A site made of exposed backbone and mostly uncharged side chains poses a particular chemical problem. Its polar groups already have water for partners, so a binder must replace that water with well-aligned hydrogen bonds while fitting the nonpolar surface between them. Here the site is a strand and its neighboring helices and loops on a dinitrogenase iron-molybdenum cofactor biosynthesis domain-containing protein from the FCB group, and the binder is a nanobody. Every complex described is a model, and every binding outcome is a prediction drawn from such models.

Target sequence: MENKMEKVLYAVPAIGGKLSPHFGHSENFVIVETENNVITKQYSLDPPEHVPGAYPSFLAGKGVNFVIAGGMGQRAVDIFTQNGITVIIGADSIEPNILVKAHLDNLLETGNNSCDSEHHGHEGDHEHHHHN

Starting nanobody: QVQLQESGGGLVQAGDSLRLSCAASGRIKPNYAMGWFRQAPGKEREFVAASLRGTKYADSVKGRFTISRNNAKNTVYLQMNSLKPEDTAVYYCVAGPYVTIGLKLSESLAKYWGQGTQVTVSS

This is the structural model for those sequences.
Amino acid sequence: MENKMEKVLYAVPAIGGKLSPHFGHSENFVIVETENNVITKQYSLDPPEHVPGAYPSFLAGKGVNFVIAGGMGQRAVDIFTQNGITVIIGADSIEPNILVKAHLDNLLETGNNSCDSEHHGHEGDHEHHHHN
Amino acid sequence: QVQLQESGGGLVQAGDSLRLSCAASGRIKPNYAMGWFRQAPGKEREFVAASLRGTKYADSVKGRFTISRNNAKNTVYLQMNSLKPEDTAVYYCVAGPYVTIGLKLSESLAKYWGQGTQVTVSS
């Protein structure tokens, strides 16, 4: 046994069993544990009190390495990275395990942050689906 | 605490190649990128290349520079081909958590910085 690989933990803010489109509106965090690029365990954690900076410190205290999110404000991004957590933004609102598997396989595509301005200018640009 | 040490800088002619190395004094967390920023005289530091699960490059160096990583040695390399005078800069090795919005690592996001190594490309 020459490779004692450490656990690598992902946190995915979730609502309705899928990635929450907005980081701050999640119901819980789905934690996905991996070893040697294989998912080994998945469970949910309730978020702490909803105050600025509480989520990144909470997740860092749990040993989280990655957060996969849809949209996230710059302040939250800064706090996550200050706590040593890599942030993956622009992921689709699908099941957390699918997102993690895609990242492990280097196939996870990340689009724009939900809060970004349009790349082509604002008028006439469609993201094809007008959610809300 | 991790320290980063760059090597391989120097003076070369336009069109030449140069390989930079950066060794880390300890294990870099599996979620950290390793990469390179550079700062030309009178300019702000700018992103050059990063390695995590894939590679990212600034547009100005795509096709000419290649980043690679040897995890067993905790070392990242920057192979710089077809060098131009505008590549003249101090090159800094960096490591830290990574944000996947675009190609840029913010300087405030890089947790560890090397001392820098000078690359000078004469015409």

Residues are numbered sequentially along each chain, not by an antibody scheme. At the start, the nanobody's CDR3 runs along the target strand from Thr86 to Ile89, CDR1 reaches the target's Glu6, Asn65 and Gly84, and CDR2 meets the helix bearing His103. Each step modifies the incumbent, the best design so far, and is judged against it. All substitutions are in the nanobody.

## Step 1: Substitutions across the three CDRs

Arg27Lys + Leu52Phe + Thr100Glu + Leu109Ser is predicted to boost binding, and this design becomes the incumbent. In CDR3, Glu100 keeps threonine's backbone pairing with the target's Val87 and its contact with Ile88. It also pairs backbone to backbone with Ile89 and hydrogen-bonds to His103, a plausible benefit of its longer reach.

Ser109, like the leucine before it, rests against the target's Thr81. In CDR1, Lys27 gives up arginine's salt bridge with the target's Glu6, while in CDR2, Phe52 makes no lasting contact where leucine grazed the target's Phe66. Since the four substitutions arrive together, none can be credited alone.

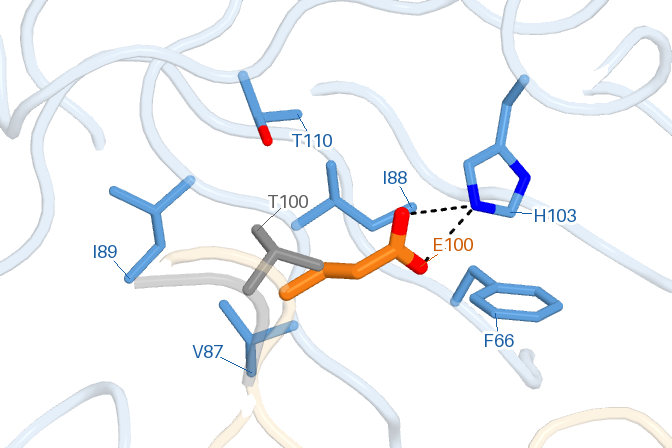
Thr100Glu is shown near the target's Val87, Ile88, Ile89 and His103, with the old side chain in gray, the new one in orange and target residues in blue. Dashes in these pictures mark polar contacts in a single prediction; the text follows the consensus of the predictions, so the two can differ.

## Step 2: Glutamine at position 109

Ser109Gln is predicted to leave binding about the same, so the incumbent stays. Glutamine preserves serine's contact with the target's helical Thr81 and adds a hydrogen bond to it. The new bond may simply repay the cost of shedding water and ordering a flexible side chain.

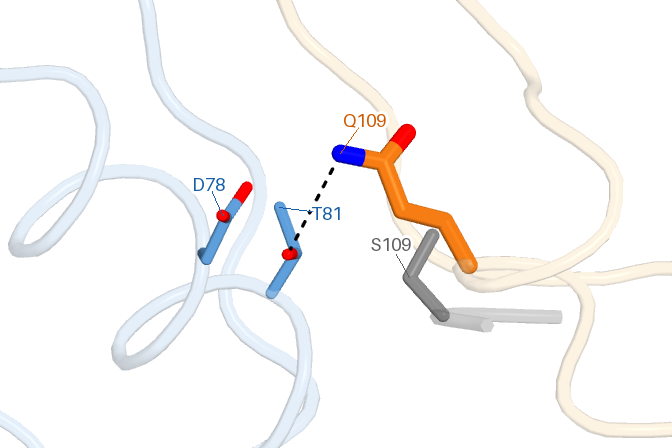
Ser109Gln is shown beside the target's Asp78 and Thr81.

## Step 3: Polar substitutions in CDR2 and CDR3

Arg53Gln + Val99Gln + Glu100Ser + Ser109Gln is predicted to diminish binding and is set aside. Arg53 lies against the target's His103 and bonds to its backbone, whereas Gln53 only brushes Asn106. Gln99 trades valine's nonpolar contacts with the target's Val77 and Ile89 for hydrogen bonds to Thr81 and the backbone of Ile85 and Val87. Ser100 loses glutamate's strand pairing and its bond to His103, while Gln109 still touches Thr81.

The nanobody shifts, and its Tyr98 also loses backbone pairing with the target's Val87. The new polar contacts apparently cannot make up for a disturbed strand, though no single substitution can be blamed.

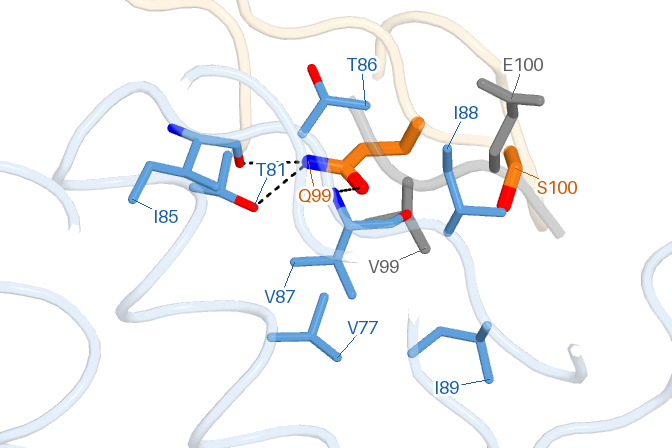
Glu100Ser and Val99Gln are shown with the target's Val77, Thr81 and the stretch from Ile85 to Ile89.

## Step 4: Aspartate at position 97

Pro97Asp is predicted to diminish binding sharply, and proline is retained. In the incumbent, this CDR3 ring nestles against the target's Thr81, Gly84 and Ile85. With aspartate, the model finds no reliable placement for the nanobody, so new contacts cannot be read. A likely explanation is that the substitution both frees a constrained backbone and brings a charge to an uncharged patch.

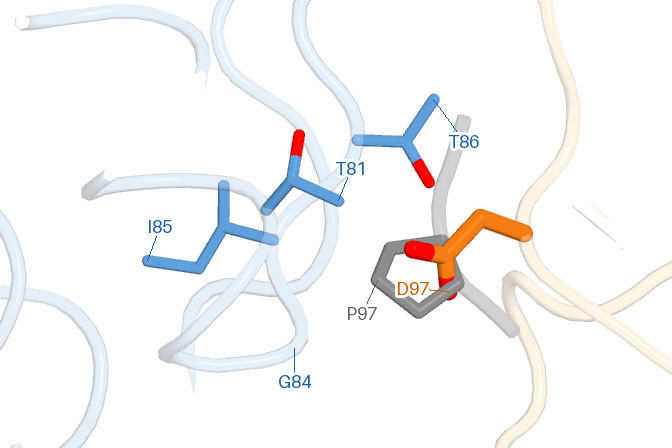
Pro97Asp is shown with the target's Thr81, Gly84, Ile85 and Thr86.

## Step 5: Three CDR1 positions and position 100

For Pro30Asn + Asn31Val + Tyr32Phe + Glu100Trp, the prediction is greatly diminished binding, and the incumbent stands. In that incumbent, Pro30 touches the target's Val8 and Tyr32 touches Gly84. Between them, Asn31 hydrogen-bonds to the target's Asn65, Gly84 and Thr86.

Valine's side chain cannot form such bonds, and tryptophan puts a bulky ring where Glu100 meets the target's His103. Either could matter, but the variant has no dependable binding geometry and the four effects cannot be separated.

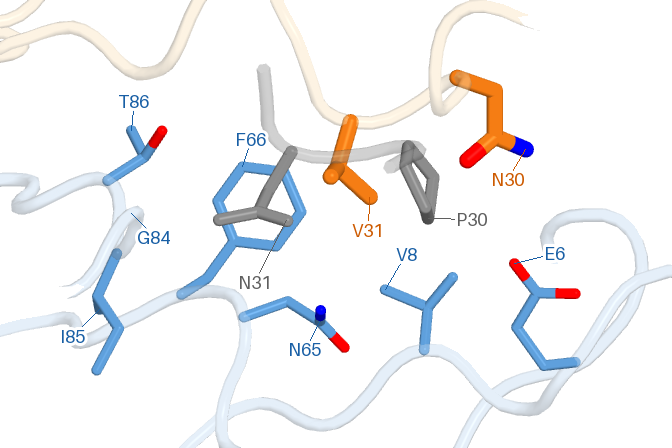
Asn31Val and Pro30Asn are shown near the target's Val8, Asn65, Phe66, Gly84 and Thr86.

## Step 6: Glutamine at position 32

Tyr32Gln is predicted to diminish binding greatly and is not kept. Tyrosine's only target contact is with Gly84, and with glutamine the complex can no longer be modeled with confidence. Glycine has no side chain, so it leaves backbone exposed for a flat ring to lie against. So modest a contact hardly explains the loss, however, and the ring may also support the nanobody's own loops.

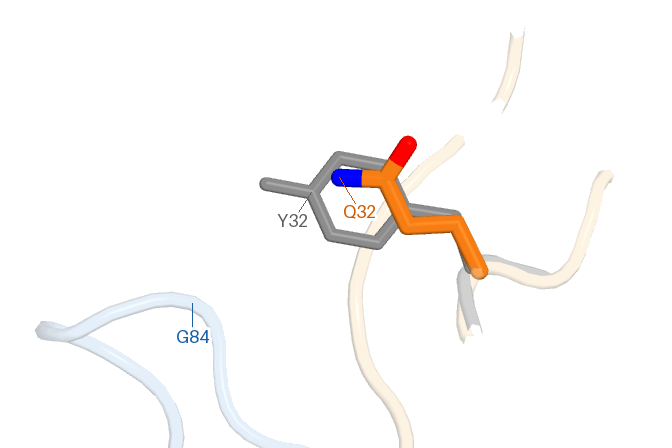
Tyr32Gln is shown beside the target's Gly84.

## Step 7: Valine at position 97

With Pro97Val, the model predicts diminished binding, so proline again stays. Valine still touches the target's Thr81 and Gly84 but meets Thr86 instead of Ile85. The nanobody moves, and its neighboring Tyr98 loses its backbone hydrogen bonds to the target's Thr86 and Val87.

A nonpolar side chain of similar size thus fares better than aspartate but does not replace proline. The ring probably holds the next residue in position for strand pairing.

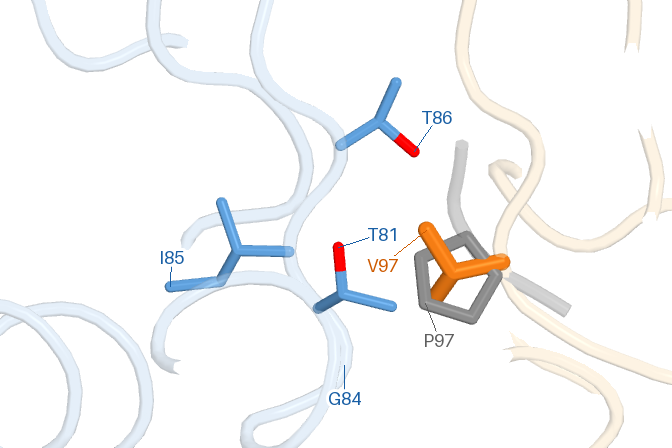
Pro97Val is shown with the target's Thr81, Gly84, Ile85 and Thr86.

## Step 8: Tyrosine at position 99

Val99Tyr is predicted to diminish binding severely, leaving the incumbent in place. Valine fits against the target's Val77 and Ile89, where helix meets strand, while the tyrosine variant yields no trustworthy complex. Together with the glutamine in step 3, this suggests that the spot suits a compact, nonpolar side chain. Valine's branching also favors the extended backbone used in strand pairing.

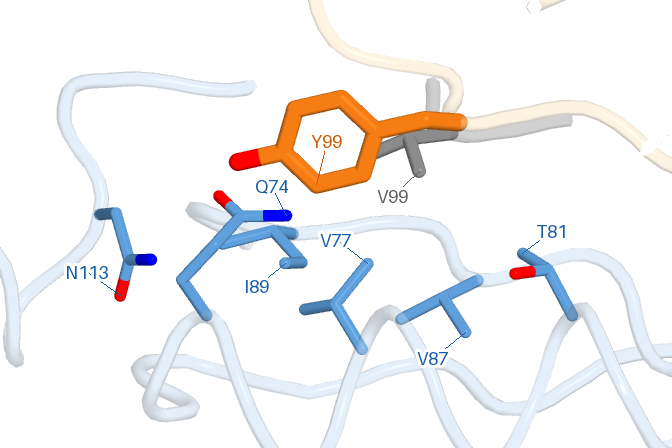
Val99Tyr is shown among the target's Val77, Thr81, Val87 and Ile89.

## Step 9: Glycine at position 32

Tyr32Gly is predicted to diminish binding by a wide margin and is discarded. The ring that lay against the target's Gly84 is gone, and the nanobody's placement becomes uncertain. Glycine may loosen CDR1, but glutamine also fares poorly, so loss of the ring is the more economical explanation.

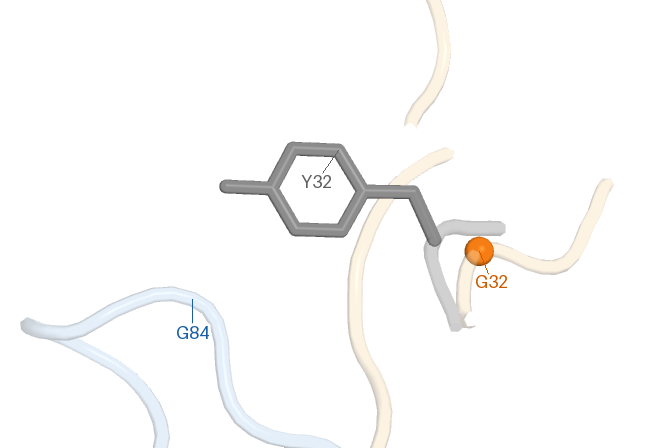
Tyr32Gly is shown next to the target's Gly84.

## Step 10: Asparagine at position 109

Ser109Asn is predicted to diminish binding, and serine remains. Asparagine keeps the contact with the target's Thr81 and adds a hydrogen bond to it. Elsewhere, the nanobody's Asn31 gains contact with the target's Thr86, and its Arg53 gains a bond to His103.

These contacts do not explain the decline. With both glutamine and asparagine, an added bond to Thr81 brings no predicted benefit.

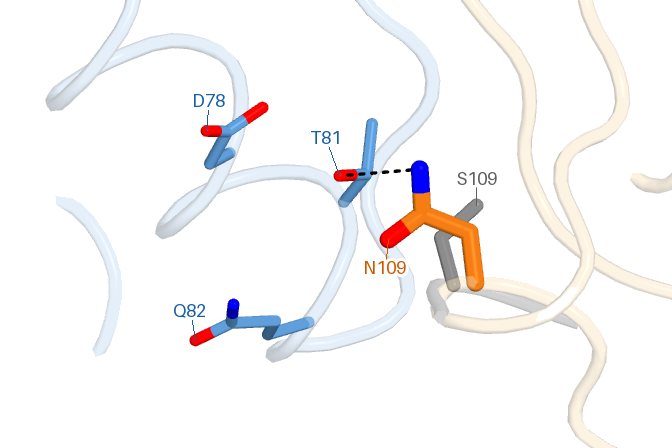
Ser109Asn is shown near the target's Asp78, Thr81 and Gln82.

## Step 11: Threonine at position 31

Asn31Thr is predicted to diminish binding markedly and is not carried forward. Asparagine lies against the target's Asn65 and Phe66, bonding to the backbone of Asn65 and Gly84 and to the side chains of Asn65 and Thr86. The threonine variant settles into no convincing arrangement.

An amide can donate and accept hydrogen bonds at separate atoms, bridging several partners. Threonine's shorter, branched side chain probably cannot span them, nor could the valine of step 5.

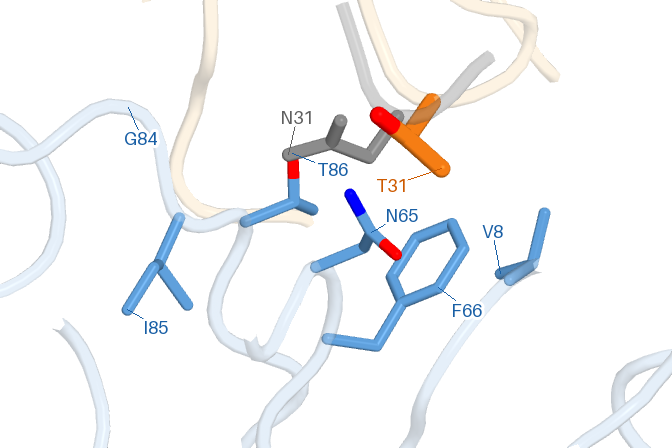
Asn31Thr is shown with the target's Asn65, Phe66, Gly84 and Thr86.

## Step 12: Phenylalanine at position 98

Tyr98Phe is predicted to boost binding greatly, making this design the incumbent. Phenylalanine keeps tyrosine's contact with the target's Thr86 and its backbone hydrogen bonds to Thr86 and Val87. The only other change is that the nanobody's Val99 loses contact with the target's Val77.

The contacts do not account for so large a gain. One possibility is that the tyrosine hydroxyl, which has no target partner, is costly to withdraw from water.

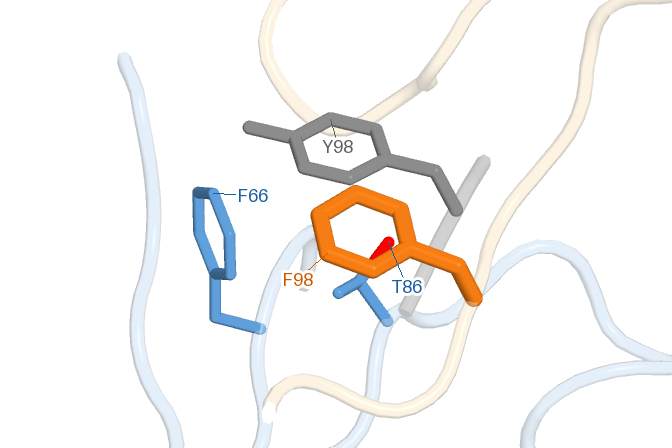
Tyr98Phe is shown near the target's Phe66 and Thr86.

## Step 13: Four positions in CDR3

Pro97Leu + Glu100Gln + Lys104Leu + Ser109Arg is predicted to diminish binding steeply, so the incumbent holds. Leucine replaces the proline seated against the target's Thr81, Gly84 and Ile85, and glutamine neutralizes the glutamate bonded to His103. Arginine adds bulk beside the target's Thr81, while the nanobody's Lys104 has no stable contact to lose.

No credible complex emerges. Steps 4 and 7 make the loss of proline a reasonable suspect, but this combination does not isolate it.

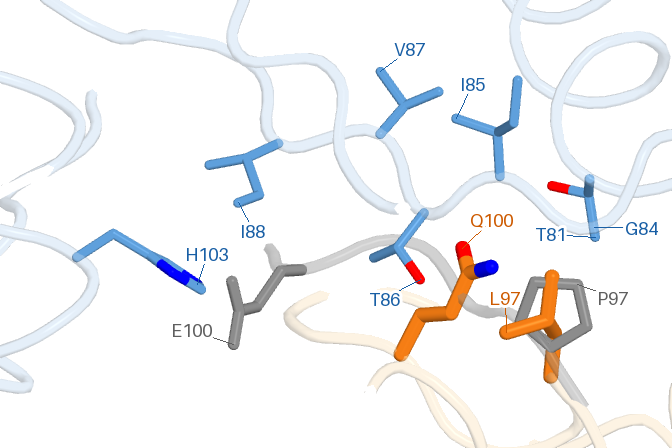
Pro97Leu and Glu100Gln are shown with the target's Thr81, Gly84, Ile85, Val87, Ile88 and His103.

## Step 14: Asparagine at position 101

Ile101Asn is predicted to boost binding and joins the incumbent. Isoleucine only skims the target's Ile89 and Thr110. Asparagine sits against Ile89, hydrogen-bonds to its backbone and also bonds to Thr110. The amide appears to suit this end of the strand because it finds polar partners that a hydrocarbon side chain cannot use.

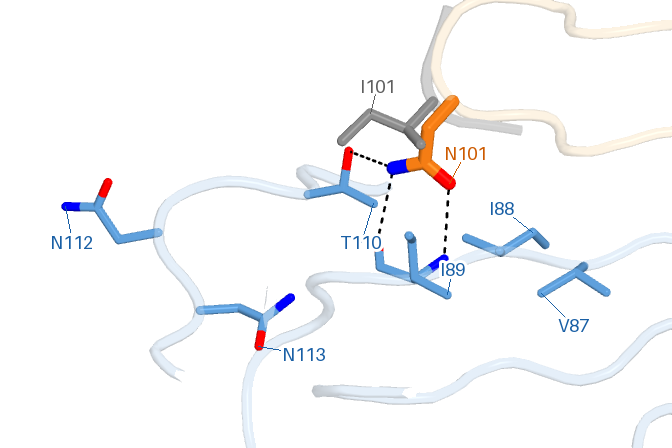
Ile101Asn is shown near the target's Ile88, Ile89 and Thr110.

## Step 15: Threonine at position 32

Tyr32Thr is predicted to diminish binding, and tyrosine is kept. In this incumbent, tyrosine just grazes the target's Gly84, and threonine makes no persistent contact. Next door, the nanobody's Asn31 gains close contact with the target's Thr86 but loses a hydrogen bond to it.

This suggests that the ring helps position Asn31. The loss is milder than with glutamine or glycine, although those were tested on an earlier incumbent.

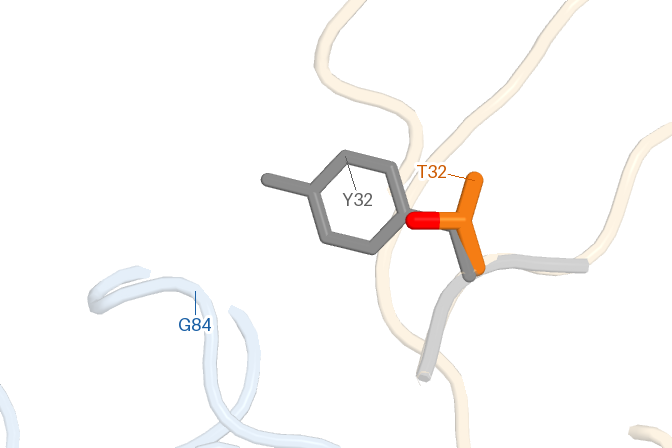
Tyr32Thr is shown beside the target's Gly84.

## The resulting design

The best design overall comes from step 14 and carries Arg27Lys + Leu52Phe + Tyr98Phe + Thr100Glu + Ile101Asn + Leu109Ser. It is predicted to bind far better than the starting nanobody, and its interface is modeled with confidence.

Final nanobody: QVQLQESGGGLVQAGDSLRLSCAASGKIKPNYAMGWFRQAPGKEREFVAASFRGTKYADSVKGRFTISRNNAKNTVYLQMNSLKPEDTAVYYCVAGPFVENGLKLSESSAKYWGQGTQVTVSS

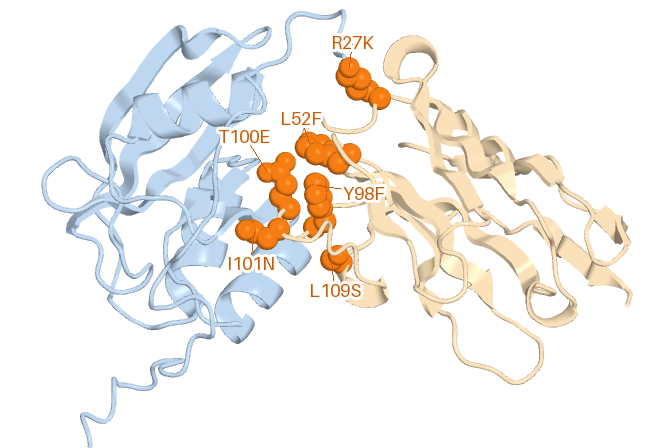
The whole final complex is shown with the target in pale blue, the nanobody in pale orange and side chains that differ from the start as orange spheres.

## What this target wants

The predictions favor a CDR3 that pairs with the target strand from Thr86 to Ile89. On the nanobody, that means a rigid proline at 97, phenylalanine rather than tyrosine at 98, a compact valine at 99, and an asparagine at 101 that reaches the target's Ile89 backbone and Thr110. In CDR1, they favor the bridging amide of Asn31, with the ring of Tyr32 beside it. The nanobody's Glu100 and Arg53 both engage the target's His103, and its Pro30 and Phe52 finish against the target's Val8 and Phe66, but none of these four is tested alone.

The predictions argue against replacing the nanobody's Pro97, Asn31 or Tyr32, and against a bulky ring at 99. Serine suffices at 109, where an extra hydrogen bond earns nothing. Above all, they favor keeping the backbone pairing intact and adding polar groups only where these fit without disturbing it.